Designing a helical minibinder against a bacterial PIN domain

The starting design was an 87-residue minibinder of three helices, and it had no reliably predicted way of sitting on its target, a bacterial PIN domain-containing protein. All structures and binding outcomes here came from computation rather than experiment.

Target sequence: MAASVLVDAGFLVALLARRDGHHAWAIRTAERAPPPWLTCDAVLSEAFHLLGPAGVPVLGALVGRGALVSRFDFGSEAEPVLRLMQKYADVPMSFADACLVRMTEFAAEPILLTTDTDFRVYRRLGRRTVPCVLPD

Starting binder: QEEAFKRIFKEFKKFVKKQYKQLKKEAKAYGIDEDEFEDLFVMLVALLYLLVWANRGEDPDEIAPEVIEAAERMFRAARRRRRRRRR

The first design made F5L, L47I and E66Q, one edit in each helix, at positions with no assignable contacts. There was reason to expect weaker binding than for the start. The variant also lacked a dependable pose, so contacts offered no explanation.

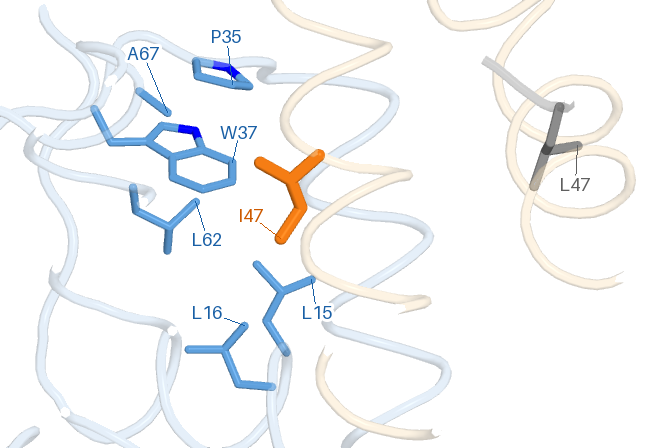
L47I, with the old binder laid onto the new pose near target L15, L16, W37 and L62 (old side chain gray, new orange, target residues blue). Throughout, dashed lines are the polar contacts of just the one model drawn; the description keeps to bonds found in a majority of the models.

V42Q in helix 2 and M74F in helix 3 replaced hydrophobic residues whose partners were unknown. The binder was predicted to bind worse than the start, and its placement remained uncertain.

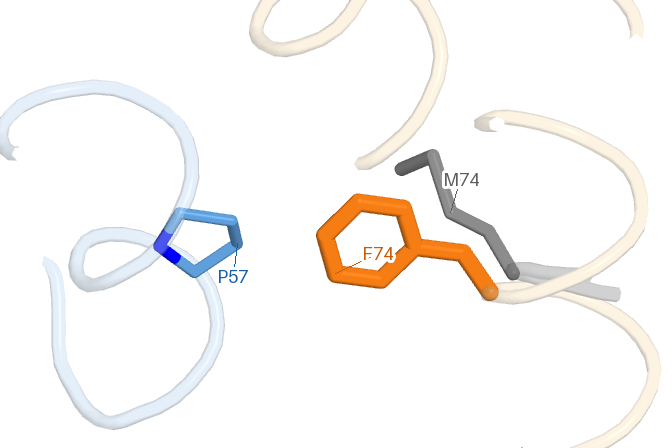
M74F near target P57, with the old binder laid onto the new pose.

M43W and W53Y changed two helix 2 residues, again without established contacts. This variant lost predicted affinity. It had aromatic rings at both positions and still no settled orientation.

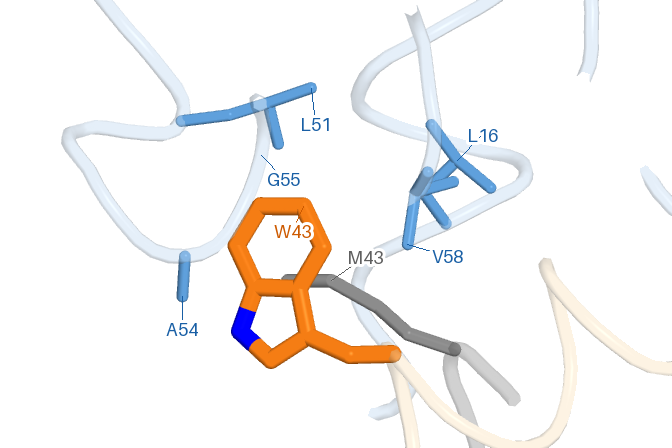
M43W with target L16, L51, A54, G55 and V58.

Next came F5G, M43A and W53M, shrinking three side chains of the unplaced starting binder. Modelled binding was diminished. No trustworthy interface appeared, and this result alone could not separate the edits.

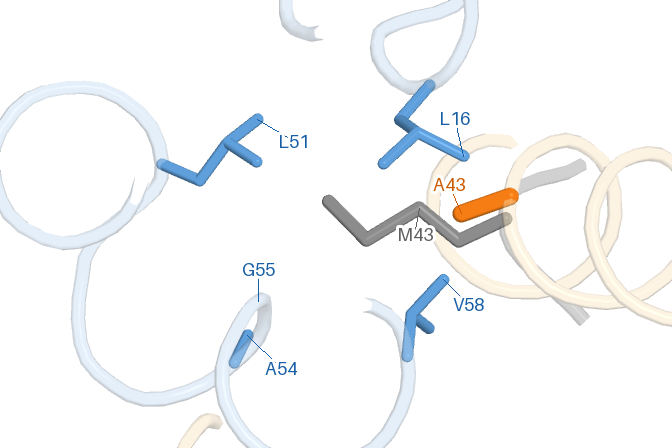
M43A with target L16, L51, A54, G55 and V58.

L51M and M74A altered helices 2 and 3, where neither old residue had a known partner. The prediction was a loss of affinity, with no pose firm enough to interpret.

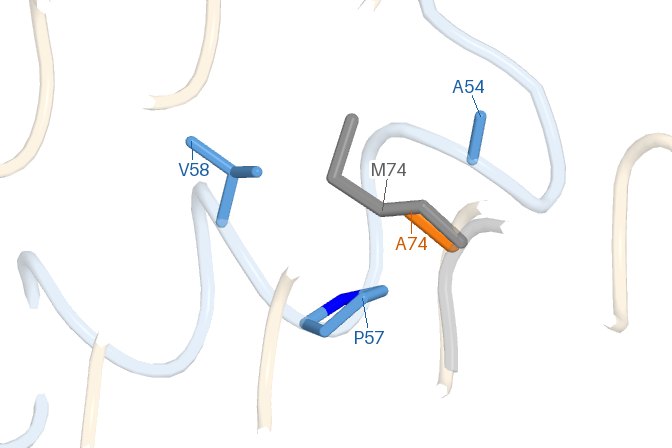
M74A with target A54, P57 and V58.

D35N, L51W and E58R removed two acids and enlarged a leucine, all without defined contacts. Weaker binding was expected. The binder had become more positive but was no easier to place.

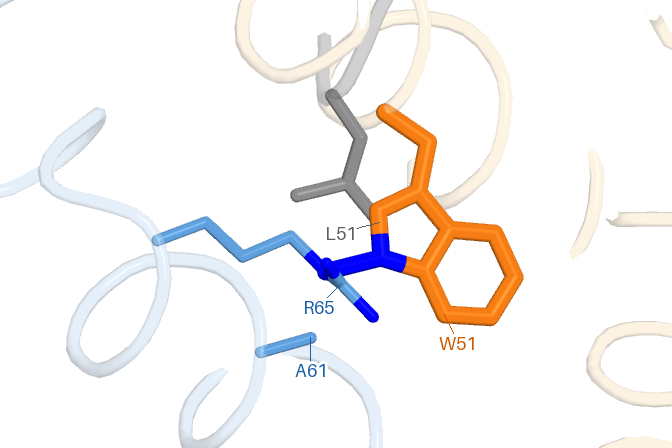
L51W with target A61 and R65.

L51V then changed that leucine alone. It was predicted to make the binder bind worse, so the start remained the running best. Valine suits helices less well than leucine, though without a reliable pose that was only a guess at the cause.

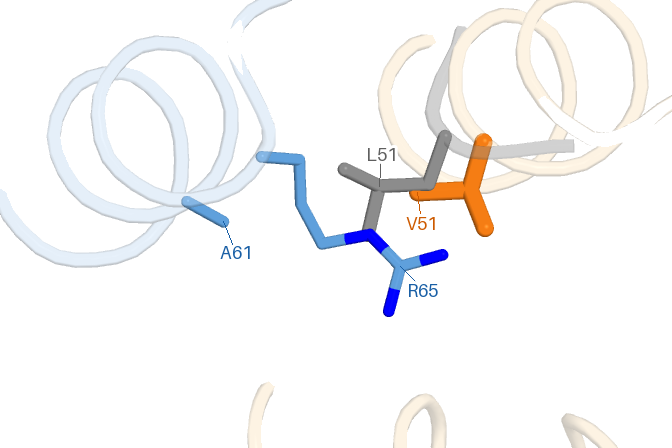
L51V with target A61 and R65.

W53M was tried by itself, replacing a helix 2 tryptophan with no assigned contacts. The variant gained greatly in predicted affinity and became the running best. The binder now had a credible pose, with M53 against the target loop residues P34 and P35. A flexible methionine probably fitted those prolines where a bulky ring could not. The same edit had not helped alongside F5G and M43A, suggesting that one or both had cancelled its benefit.

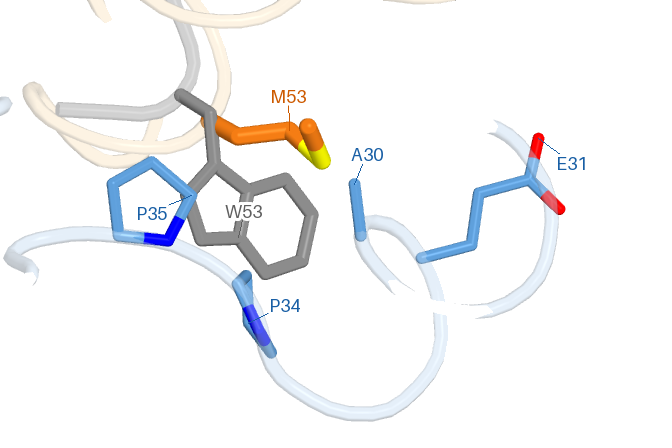
W53M with target A30, E31, P34 and P35.

D39Q and L51F followed. Binder D39 had formed salt bridges with target R18 and R19, while binder L51 lay against target L62 and R65. Computed binding was greatly diminished, and the pose became uncertain again. Glutamine cannot supply the charge for those bridges, and phenylalanine may have crowded its site; either could have been responsible.

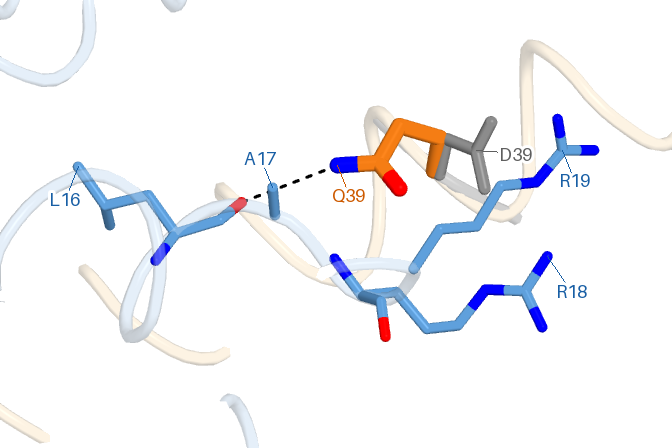
D39Q with target L16, A17, R18 and R19.

E38P and E66W replaced a glutamate that only grazed target R18 and another that lay along target R65 in a salt bridge. A large loss of affinity was predicted, and no dependable pose survived. Proline probably disturbed helix 2, while tryptophan gave up a charge pair.

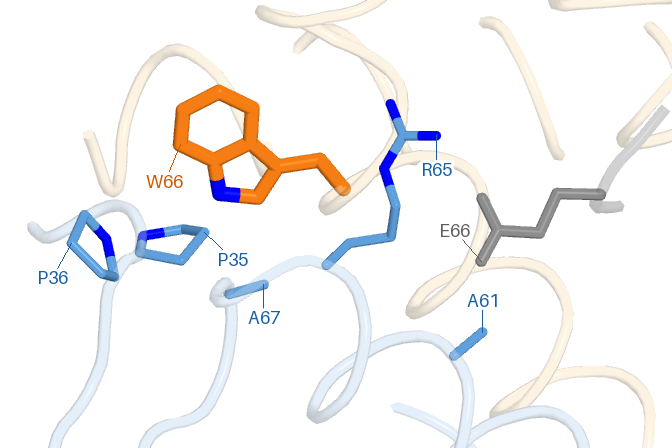
E66W, laid onto the earlier design's pose, with target P35, P36, A61, R65 and A67.

D35W, D39K and R73I came together. Binder D35 had made a backbone hydrogen bond to target R18, D39 had paired with target R18 and R19, and R73 had rested on target P57. There was reason to expect far weaker binding. The binder lost its defined placement, plausibly because removing two acids and adding a lysine turned attraction to the arginines into repulsion.

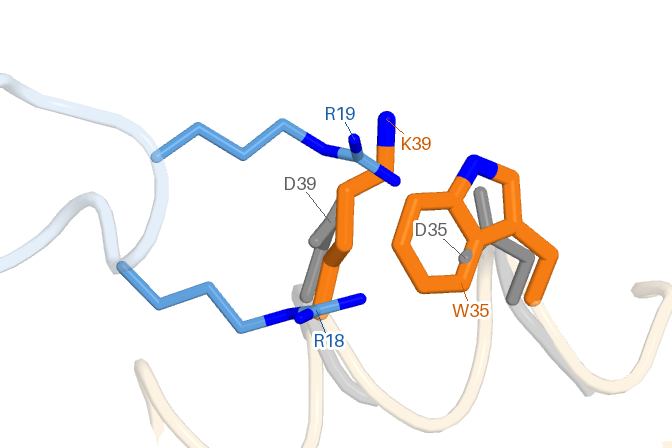
D39K and D35W, laid onto the earlier design's pose, with target R18 and R19.

F9R, A70V and R73Q changed a helix 1 residue with no persistent target contact and two helix 3 residues lying on target P57. The design was predicted to bind better and became the running best. R9 formed a salt bridge with target E31, V70 reached target V58 as well as P57, and Q73 stayed on P57. Binder M53 also picked up target A30. The new charge pair and fuller hydrophobic packing were both plausible contributors.

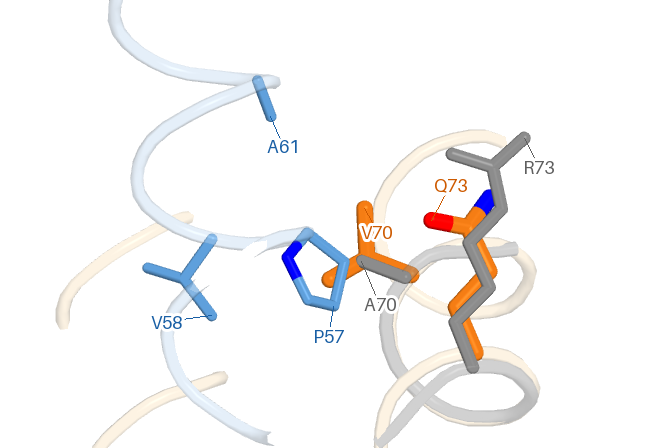
A70V and R73Q with target P57, V58 and A61.

D39E and M74L were conservative edits to an aspartate then paired with target R19 and a methionine covering target A54, P57 and V58. The variant lost a great deal of predicted affinity. Both new residues kept the same partners, and binder M43 even gained target A54, so the contacts did not explain the loss.

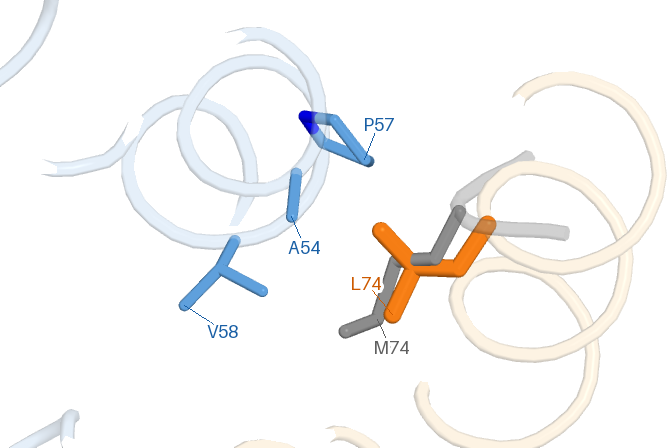
M74L with target A54, P57 and V58.

In the design with K6R, D35E and Y49W, the old K6 had no steady partner, D35 by now only brushed target R19, and Y49 lay against target E31 and hydrogen-bonded to it. Modelled binding was enhanced, giving a new running best. R6 still found no partner, but E35 made salt bridges with target R18 and R19 and a backbone hydrogen bond to R18. W49 gave up the tyrosine's hydrogen bond and spread across target I27, A30 and E31, while M53 lost A30. The longer acid and broader ring probably each reached more of the target, though neither was tested alone.

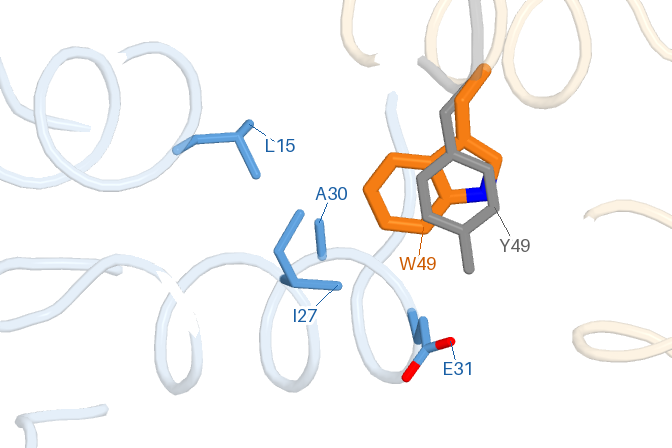
Y49W with target L15, I27, A30 and E31.

A54L, P65D and R81A changed a binder alanine against target P35 and A67, a proline with no lasting contact, and an arginine skimming target P53. Predicted affinity was about level, and the edits were not kept. L54 added target P36 and R65, while D65 had no partner and A81 still skimmed P53. However, binder L47 lost target V58, and W49 lost I27 and A30, so gains in one place may have been paid for elsewhere.

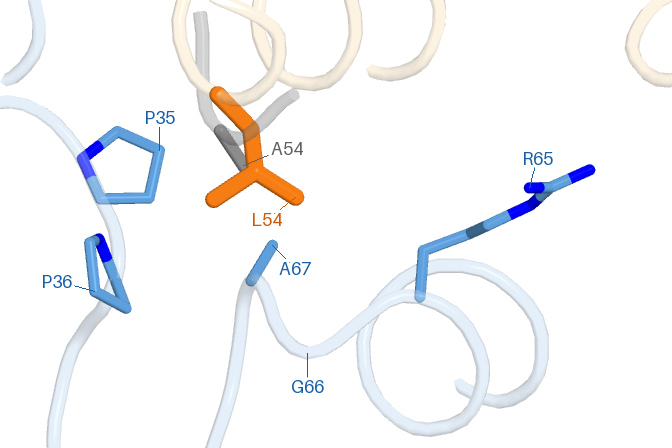
A54L with target P35, P36, R65, G66 and A67.

K17D and A46V replaced a helix 1 lysine with no steady target contact and a helix 2 alanine just within reach of target L15 and L16. Stronger binding was expected, and both edits were kept. V46 sat properly against the leucines, probably filling space that alanine had left. D17 made no steady contact, although an effect through overall charge could not be excluded.

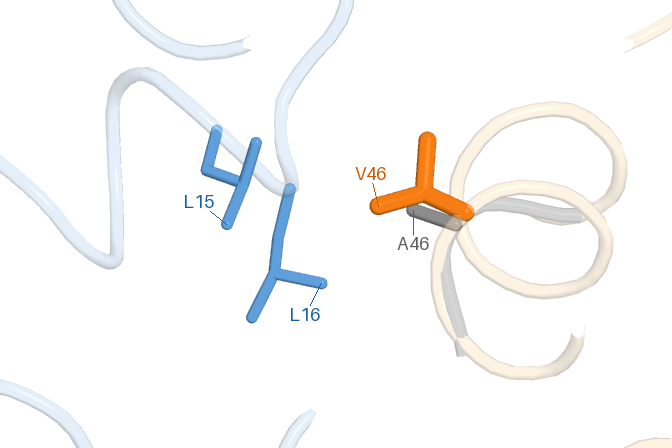
A46V with target L15 and L16.

That design was the best overall, with a confidently modelled interface and far better predicted binding than the start. It carried K6R, F9R, K17D, D35E, A46V, Y49W, W53M, A70V and R73Q.

Final binder: QEEAFRRIRKEFKKFVDKQYKQLKKEAKAYGIDEEEFEDLFVMLVVLLWLLVMANRGEDPDEIAPEVIEVAEQMFRAARRRRRRRRR

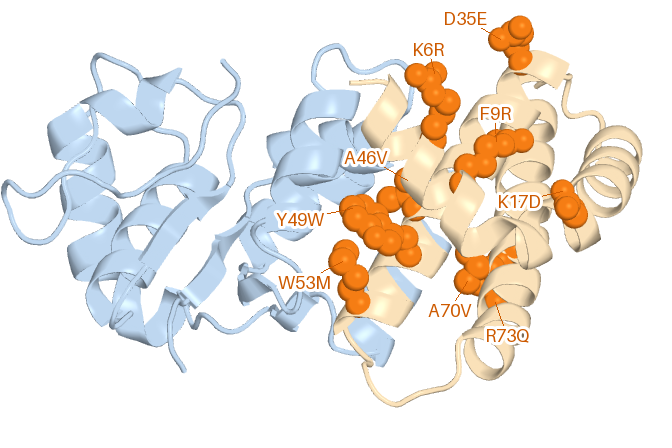
The final complex, with the target pale blue, the binder pale orange and side chains that differ from the start as orange spheres.

Taken together, the predictions favored a hydrophobic face on binder helix 2 with acids at its edges. Methionine at 53, against target P34 and P35, was the only gain traced to a single edit. The best design also had valine at 46 on target L15 and L16, and tryptophan at 49 across target I27, A30 and E31. Binder M43, L47, L50 and L51 covered the nonpolar surface running from target L15 and L16 to V58 and L62. From helix 3, V70 and M74 covered target P57 and V58, while helix 1 rested on target I27.

Around that core, the predictions favored binder E35 and D39 facing target R18 and R19, and binder E58 and E66 facing target R65. Target E31 took an arginine from helix 1, which in the final model was R7 rather than R9. They argued against aromatic bulk at 53 and, less firmly because the edits mostly came in groups, against removing those acids, putting proline at 38, or replacing binder M43, L51 or M74. Even keeping the charge at 39 and a hydrophobe at 74 did not ensure that predicted affinity was preserved.